# Editing a nanobody against a Sinomonas atrocyanea lipoprotein

The target is a lipoprotein from Sinomonas atrocyanea, possibly a single domain of it.

Target sequence: MLVPALLTAAALGLSGCSAQLSTKDSCAQYQSIEKNVSTLGGTPSSSQVSGVASQMGTLAQKASDDVKKDIAAIAEGLEGYANGDQSALSTSKVSGAVSHLHTVCSAG

Starting nanobody, numbered sequentially along the chain: EVQLVESGGGLVQAGESLRLSCAASGSTLSPRSVGWYRQPPGKQREGVAAINANGKTNYAESVKGRFAISKANAKNTVYLQMNSLRPEDTAVYYCKVFIWLTDYWGQGTQVTVSS

Predicted starting complex, target first:
């Protein structure tokens, strides 16, 4: 049947998936992930936090150089928290990354 | 660093009003949940009011109808309007923002309500 070939061509044609994000787009994706986490009720489970850490790690790989290190630092903190280190997100490394990232992202 | 600074506290008589301010730097408050908490003398810190990213507010039962939380996004500031104050409202008041499962707290401002 000829139909399957047409579907695979459409799936493979998206160039945006491989390009490094602009700072603006990196900030938008970061803010979306942060907002989703801030709406979690109660104490999120280890698997929920690990899932967010994976999302943040994936974003860090494609984020602009302006914010890449900050996003990676937060992802690392989320991973530590998911693995039982309750202090992993309250370190000066994570706090500094949050402050720098939010400053860059608010400036535009 | 993310910093919060409370102001507007003081000594007032029962029935009077105060407005507390929480000014933020190192993060914007508008897309985030922000809360006011208080620690009465000799007691544990307790929640007072919160405002979420969508502007939805939530209040402790003891302050409903008397206190109002609001945001001034242009000033990166959250307010707590406290009306009809009572001696039991005496406490250190703190603002808090929640970022990445971590609470960031201000230093607090003292509110003292005399009878």
């Amino acid at each position: 049947m000829l139909v399957p070939a047409l579907l695979t061509a459409a799936a493979l044609g998206l160039s945006g998936c491989s390009a490094q994000l602009s700072t603006k787009d990196s900030c938008a994706q970061y803010q979306s992930i942060e907002k989703n986490v801030s709406t979690l009720g109660g104490t999120p489970s280890s698997s929920q936090v690990s899932g967010v850490a994976s999302q943040m790690g994936t974003l860090a790989q494609k984020a602009s150089d302006d914010v890449k290190k900050d996003i990676a630092a937060i992802a690392e903190g989320l991973e530590g928290y998911a693995n039982g280190d309750q202090s992993a997100l309250s370190t000066s490394k994570v706090s500094g990354a949050v402050s720098h990232l939010h400053t860059v992202c608010s400036a535009g | 660093e993310v910093q919060l600074v409370e102001s507007g506290g003081g000594l007032v008589q029962a029935g009077e009003s105060l407005r507390l301010s929480c000014a933020a730097s190192g993060s914007t408050l508008s897309p985030r949940s922000v809360g006011w908490y208080r620690q009465p003398p000799g007691k544990q810190r307790e929640g007072v009011a919160a405002i979420n990213a969508n502007g939805k507010t939530n209040y402790a039962e003891s302050v409903k109808g008397r206190f109002a939380i609001s945001k001034a996004n242009a000033k990166n500031t959250v307010y707590l309007q406290m009306n009809s104050l009572r001696p039991e409202d005496t406490a250190v008041y703190y603002c808090k923002v929640f970022i990445w499962l971590t609470d960031y707290w201000g230093q607090g401002t003292q509110v003292t309500v005399s009878s």

All structures and outcomes here come from computational prediction, and none has been measured.

## Step 1: S27R

Q: Does S27R give this binder better predicted affinity for the target than the parent sequence has?

A: No, poorer predicted affinity. The binder's Ser27, in CDR1, hydrogen-bonds to and rests against the target's His102. The arginine variant has no reliable pose, so its contacts are unknown, but a long, charged side chain may fit badly where a small hydroxyl sits. Ser27 stays.

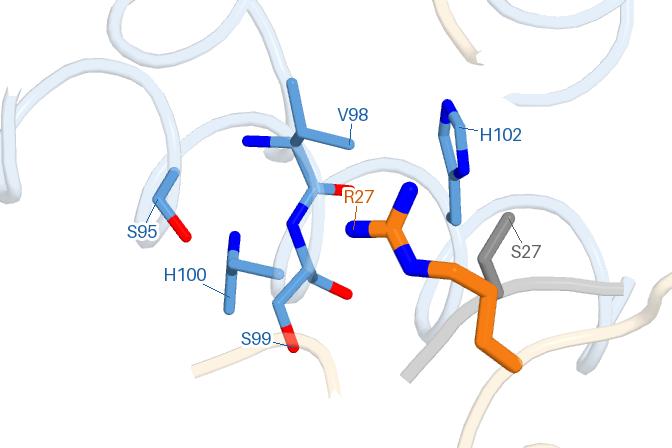
S27R laid onto the parent's pose near the target's Val98, Ser99 and His102, with the old side chain gray, the new one orange and target residues blue. Each close-up shows one of several predicted models, with close polar atoms joined by dashes; the text counts only contacts that most of the models share.

## Step 2: I99F

Q: Say whether I99F raises predicted binding.

A: It doesn't; it lowers it. The binder's Ile99, in CDR3, lies against the target's Val98 and His102. Phenylalanine is also hydrophobic, yet the complex can no longer be placed with confidence, which suggests too little room for a ring. The edit is dropped.

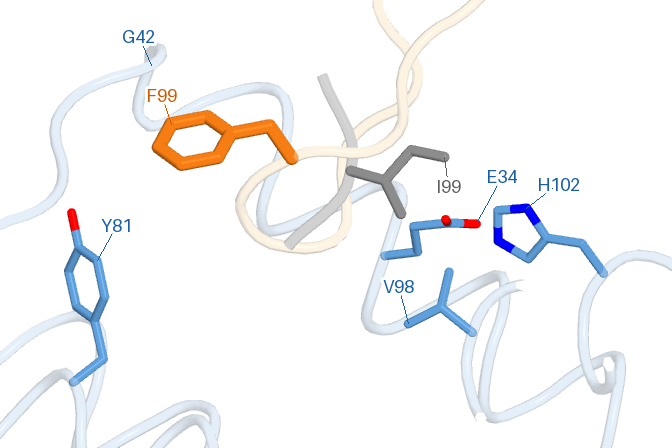
I99F with the target's Glu34, Val98 and His102.

## Step 3: R32F and L101S

Q: Are R32F and L101S together expected to hurt binding?

A: Yes, predicted binding suffers. The binder's Arg32, in CDR1, forms a salt bridge with the target's Glu34 and a hydrogen bond to its His102. The binder's Leu101, in CDR3, nestles among the target's Val37, Pro44, Val49, Tyr81 and Leu89. The edits remove a charge and shrink a hydrophobic side chain, and either could explain why no dependable pose emerges. Neither is kept.

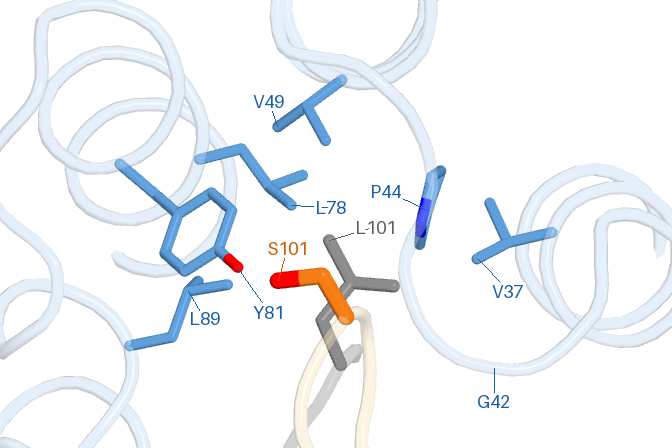
L101S with the target's Val37, Pro44, Val49, Tyr81 and Leu89.

## Step 4: L101K

Q: Does L101K improve on the predicted affinity of the parent sequence?

A: No, predicted affinity is poorer, and the pose becomes uncertain. The target pocket around the binder's Leu101 is largely nonpolar, so lysine would probably have to bury its charge without a partner. Leu101 stays.

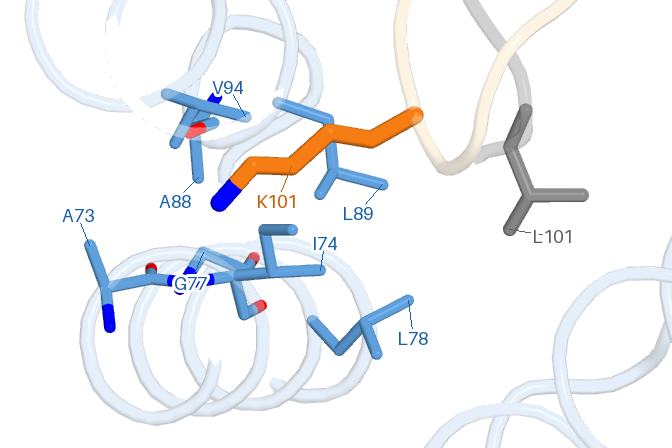
L101K laid onto the parent's pose, with the target's Ile74, Leu78, Leu89 and Val94.

## Step 5: S27L, R32H and L101D

Q: Say whether combining S27L, R32H and L101D raises predicted binding.

A: It doesn't; it lowers it. The binder gives up the Ser27 hydroxyl that bonds to the target's His102, the Arg32 charge that pairs with the target's Glu34, and the leucine in the pocket. No trustworthy pose results. Aspartate among nonpolar residues is a plausible culprit, though the effects cannot be separated. All are discarded.

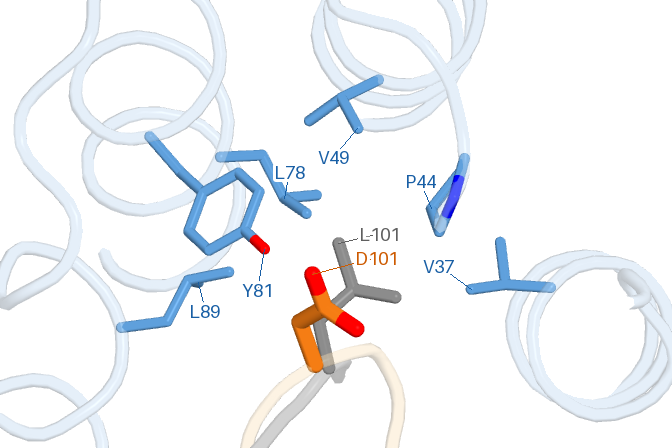
L101D laid onto the parent's pose, with the target's Val37, Pro44, Val49 and Leu89.

## Step 6: R32L

Q: Before R32L goes on an order sheet, is it predicted to hurt binding?

A: No, it actually helps in the prediction. The binder's Leu32 simply leans on the target's Glu34, giving up arginine's salt bridge and its hydrogen bond to the target's His102.

The neighbouring contacts shift too. The binder's Thr28 now hydrogen-bonds to that histidine through both backbone and side chain, and its Pro31 meets the target's Lys35. Meanwhile, the binder's Ser27 loses its hydrogen bond to the histidine, its Ile99 stops touching it, and its Val2 leaves the target's Ser99. A better seating of CDR1 may outweigh the lost salt bridge. This variant becomes the parent sequence.

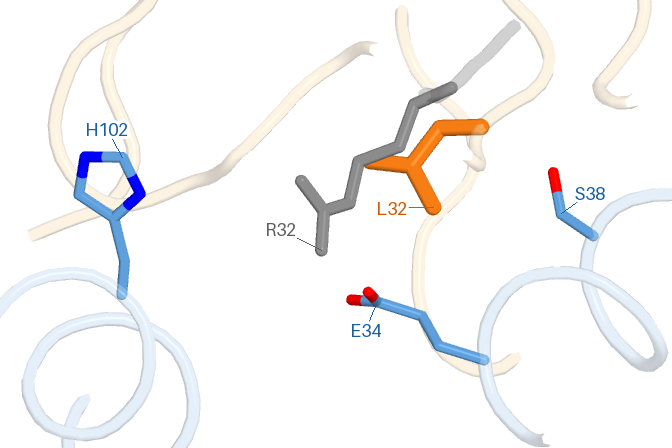
R32L with the target's Glu34, Ser38 and His102.

## Step 7: L101F

Q: Does L101F give better predicted affinity than the parent sequence has?

A: No, about equal predicted affinity. The binder's Phe101 keeps leucine's contacts with the target's Val37, Pro44, Val49 and Leu89, and trades the target's Tyr81 for Leu40 and Leu78. Next door, the binder's Trp100 picks up the target's Val52. The pocket seems to accept a nonpolar ring without rewarding it here. The edit is not carried forward.

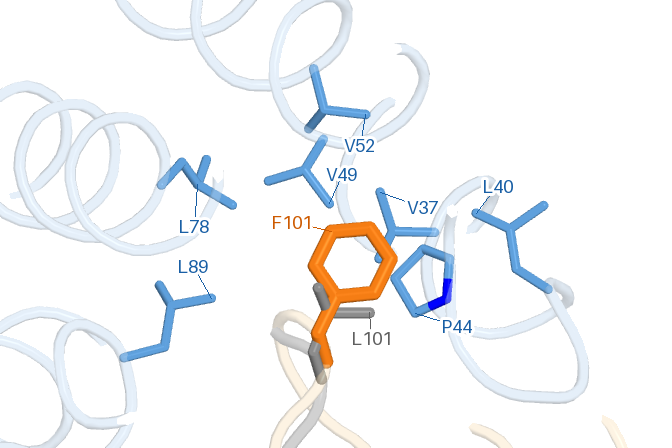
L101F with the target's Val37, Leu40, Pro44, Val49, Leu78 and Leu89.

## Step 8: T102V

Q: Say whether T102V raises predicted binding.

A: It doesn't; predicted binding is flat. In this parent, the binder's Thr102 in CDR3 only grazes the target's loop residues Leu89 and Ser90. Valine has nearly the same shape and settles against that leucine, apparently a minor exchange. Thr102 stays.

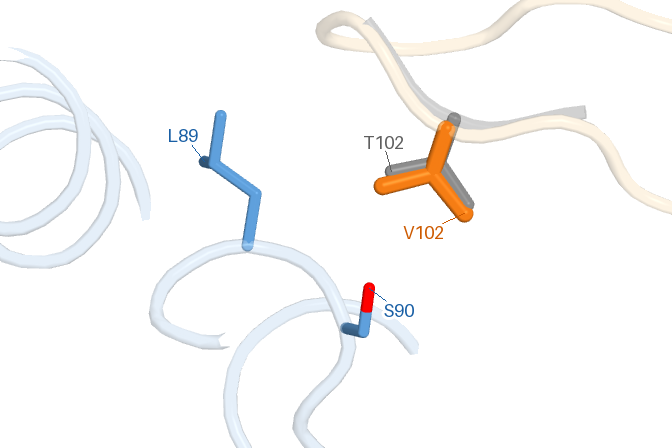
T102V with the target's Leu89 and Ser90.

## Step 9: A53P

Q: Is A53P expected to hurt binding to the target?

A: Yes, predicted binding suffers. The binder's Ala53, in CDR2, touches the target's Lys35, whereas the proline variant cannot be placed reliably. Proline restricts the backbone, which may be awkward in this parent, but the contacts offer no explanation. The edit is set aside.

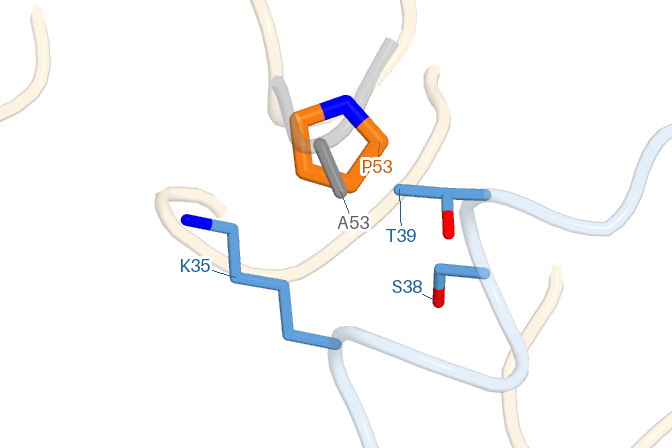
A53P with the target's Lys35, Ser38 and Thr39.

## Step 10: L32R and A53G

Q: Do L32R and A53G together give better predicted affinity than the parent sequence has?

A: No, poorer predicted affinity. The binder's Arg32 restores the salt bridge to the target's Glu34, while its Gly53 loses alanine's contact with the target's Lys35 and finds no lasting replacement. The result agrees with step 6 in favoring leucine, although the missing methyl group may also matter. Both edits are dropped.

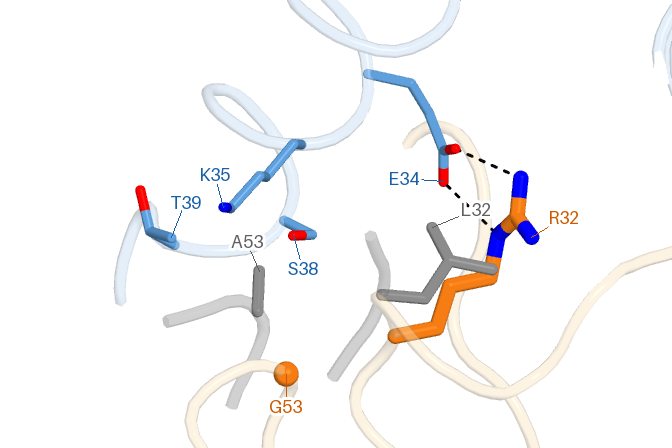
L32R and A53G with the target's Glu34, Lys35, Ser38 and Thr39.

## Step 11: L32W and L101Y

Q: Say whether L32W with L101Y raises predicted binding.

A: It doesn't; it lowers it, and the pose is unresolved. Tryptophan is much bulkier than the binder's Leu32 beside the target's Glu34. Tyrosine resembles the phenylalanine tolerated at binder position 101, but brings a hydroxyl into a mostly nonpolar pocket. Either could be responsible, and both leucines stay.

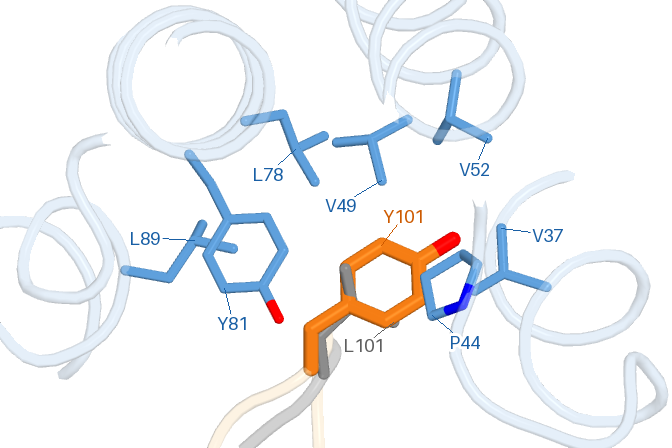
L101Y with the target's Val37, Pro44, Val49, Leu78, Tyr81 and Leu89.

## Step 12: L32H and T102M

Q: Before L32H and T102M are ordered together, are they predicted to hurt binding?

A: Yes, predicted binding suffers. The binder's His32 still lies against the target's Glu34 and adds hydrogen bonds to it and to Ser38, while the binder's Met102 makes fuller contact with the target's Leu89 and Ser90. However, the binder's Ser33 loses its hydrogen bond to the backbone of the target's Ser38, and its Ile99 parts from the target's Val98. These losses may outweigh the local gains. Neither edit is kept.

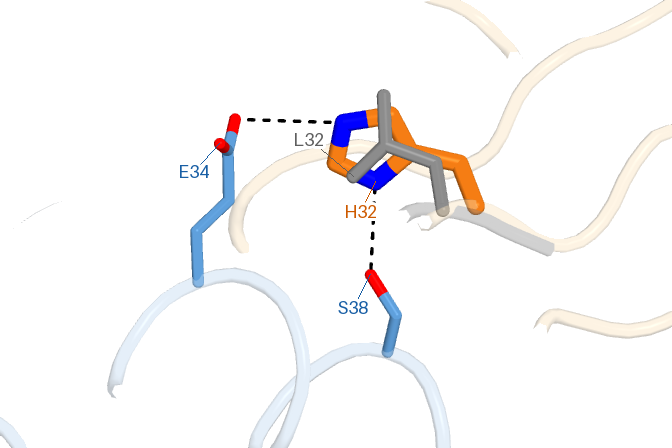
L32H with the target's Glu34 and Ser38.

## Step 13: P31W and I99N

Q: Do P31W and I99N together improve on the predicted affinity of the parent sequence?

A: No, predicted affinity is far poorer, with no credible pose. The binder's Pro31, in CDR1, rests on the target's Lys35, and its Ile99 on the target's Val98. Tryptophan could crowd the former site, and polar asparagine could weaken the hydrophobic contact at the latter. Both are discarded.

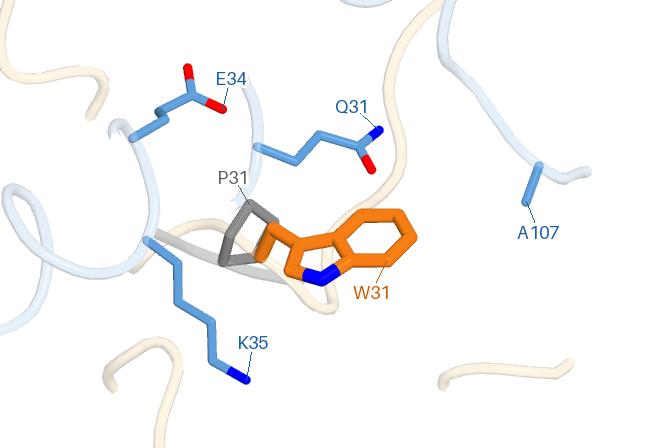
P31W with the target's Gln31, Glu34 and Lys35.

## Step 14: P31V, I99V and L101F

Q: Say whether combining P31V, I99V and L101F raises predicted binding.

A: It does, by a large margin. The binder's Val31 touches the target's Glu34 as well as Lys35, and its smaller Val99 holds the contact with the target's Val98. The binder's Phe101 again trades the target's Tyr81 for Leu40 and Leu78, and the backbone of the binder's Ser27 gains a hydrogen bond to the target's His102.

L101F alone is neutral in step 7, so the gain presumably needs one or both valines, perhaps working with the ring. All three edits enter the parent sequence.

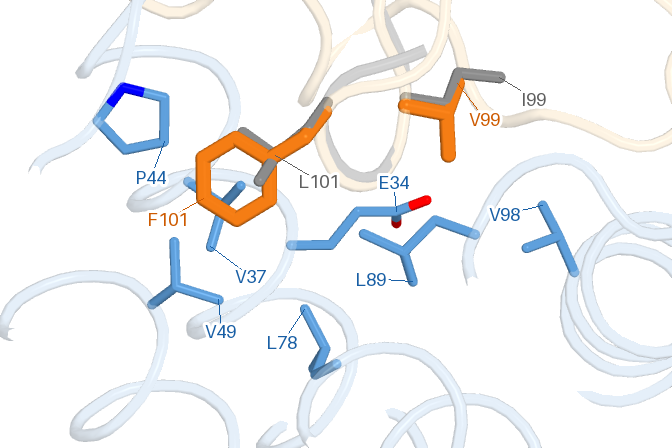
L101F and I99V with the target's Val37, Pro44, Val49, Leu78, Leu89 and Val98.

## Step 15: S33L and T102S

Q: Are S33L and T102S together expected to hurt binding?

A: Yes, predicted binding suffers badly, and no firm pose remains. The binder's Ser33, in CDR1, hydrogen-bonds to the target's Ser38 through both backbone and side chain. In this parent, the binder's Thr102 bonds to the backbone of the target's Leu89 and touches its Ser90. Leucine removes a hydroxyl and adds bulk, while serine only trims a methyl group, so S33L is the likelier cause, though it is not tested alone. Both are dropped.

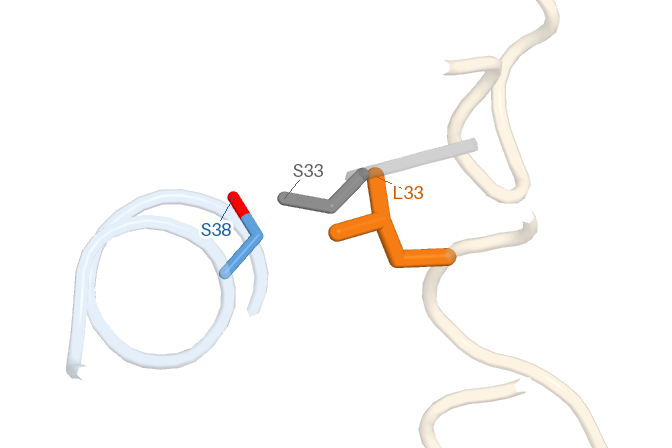
S33L with the target's Ser38.

## Step 16: T102V

Q: Does T102V give better predicted affinity than the current parent sequence has?

A: No, about equal predicted affinity. The binder's Val102 rests against the target's Leu89, giving up threonine's hydrogen bond to that residue's backbone and its contact with the target's Ser90. Either the bond contributes little or nonpolar contact makes up for it. Thr102 stays.

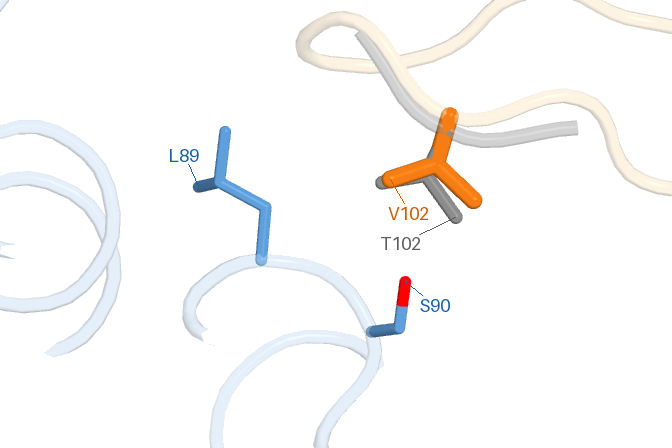
T102V with the target's Leu89 and Ser90.

## Step 17: V31G

Q: Say whether V31G raises predicted binding.

A: It doesn't; it lowers it. The binder's Val31 sits against the target's Glu34 and Lys35, whereas glycine only brushes the target's Lys35 and Ser38. Removing the side chain probably leaves this helix surface uncovered and may loosen CDR1. Val31 stays.

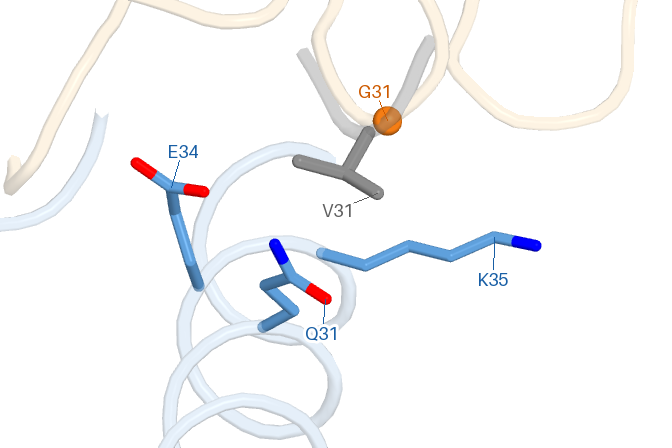
V31G with the target's Gln31, Glu34 and Lys35.

## Step 18: L32F

Q: Before L32F goes on an order sheet, is it predicted to hurt binding?

A: Yes, predicted binding suffers greatly. The binder's Phe32 touches the target's Glu34 as leucine does, but its neighbours are disturbed. The binder's Val31 comes away from the target's Glu34 and Lys35, gaining a backbone hydrogen bond to Ser38, and the binder's Ser27 loses its backbone bond to the target's His102. The ring seems to push CDR1 out of place. Leu32 stays.

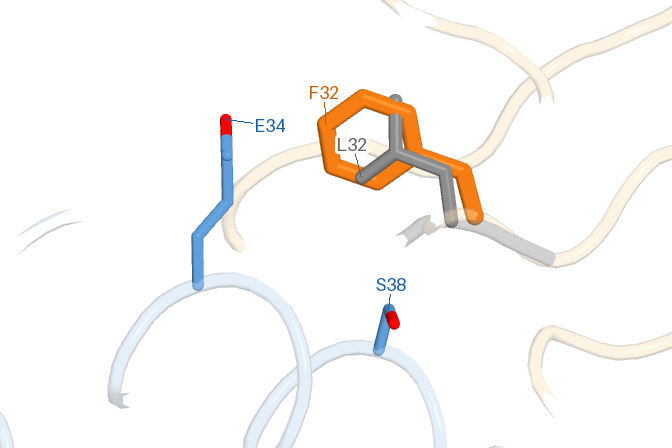
L32F with the target's Glu34 and Ser38.

## Step 19: A53P and F98N

Q: Do A53P and F98N together give better predicted affinity than the parent sequence has?

A: Yes, better predicted affinity. The binder's Pro53 keeps alanine's contact with the target's Lys35 and also reaches Ser38. In CDR3, the binder's Phe98 lies on the target's Gly41, whereas Asn98 just skims the target's Ser38. The binder's Val31 gains a backbone hydrogen bond to that serine, while its Ser33 keeps only the bond to the serine's backbone, and its Phe101 leaves the target's Leu40.

A53P alone lowers predicted binding in step 9, so its effect may depend on F98N or on the edits from step 14. The contacts do not settle which. Both edits are carried forward.

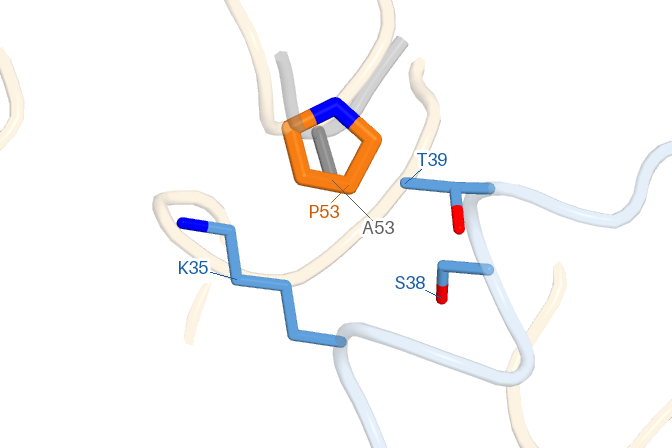
A53P with the target's Lys35, Ser38 and Thr39.

## The best design and what the target favors

The design from step 19 is the best overall. It carries P31V, R32L, A53P, F98N, I99V and L101F, has a confidently modelled interface, and is predicted to bind far better than the starting nanobody.

Final sequence: EVQLVESGGGLVQAGESLRLSCAASGSTLSVLSVGWYRQPPGKQREGVAAINPNGKTNYAESVKGRFAISKANAKNTVYLQMNSLRPEDTAVYYCKVNVWFTDYWGQGTQVTVSS

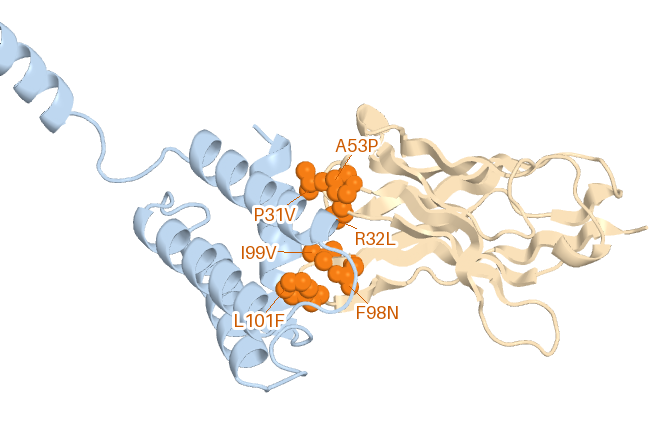
The final complex, with the target pale blue, the binder pale orange and side chains that differ from the start as orange spheres.

The predictions favor a hydrophobic core supplied by CDR3. The binder's Trp100, never edited, hydrogen-bonds to the target's Tyr30 and lies among its Ile33, Glu34, Val37, Val52, Met56, Ile74 and Leu78. Binder position 101 suits leucine or phenylalanine in the pocket around the target's Val37, Pro44, Val49 and Leu89. Position 99 suits isoleucine or valine against the target's Val98, and position 102 accepts threonine or valine.

Along the target helix bearing Glu34, Lys35 and Ser38, the predictions favor modest nonpolar side chains despite the charged surface: the binder's Val31, Leu32 and, in the final context with Asn98, Pro53. The binder's Ser33 hydrogen-bonds to the target's Ser38, and its Ser27 and Thr28 to the target's His102.

On the binder, the predictions argue against arginine at 27, glycine at 31, and phenylalanine at 32 or 99. They also discourage charged or polar side chains at 101 and added bulk at 31 or 33, although most of that evidence comes from combined edits. At position 32, they favor leucine's fit over a salt bridge to the target's Glu34.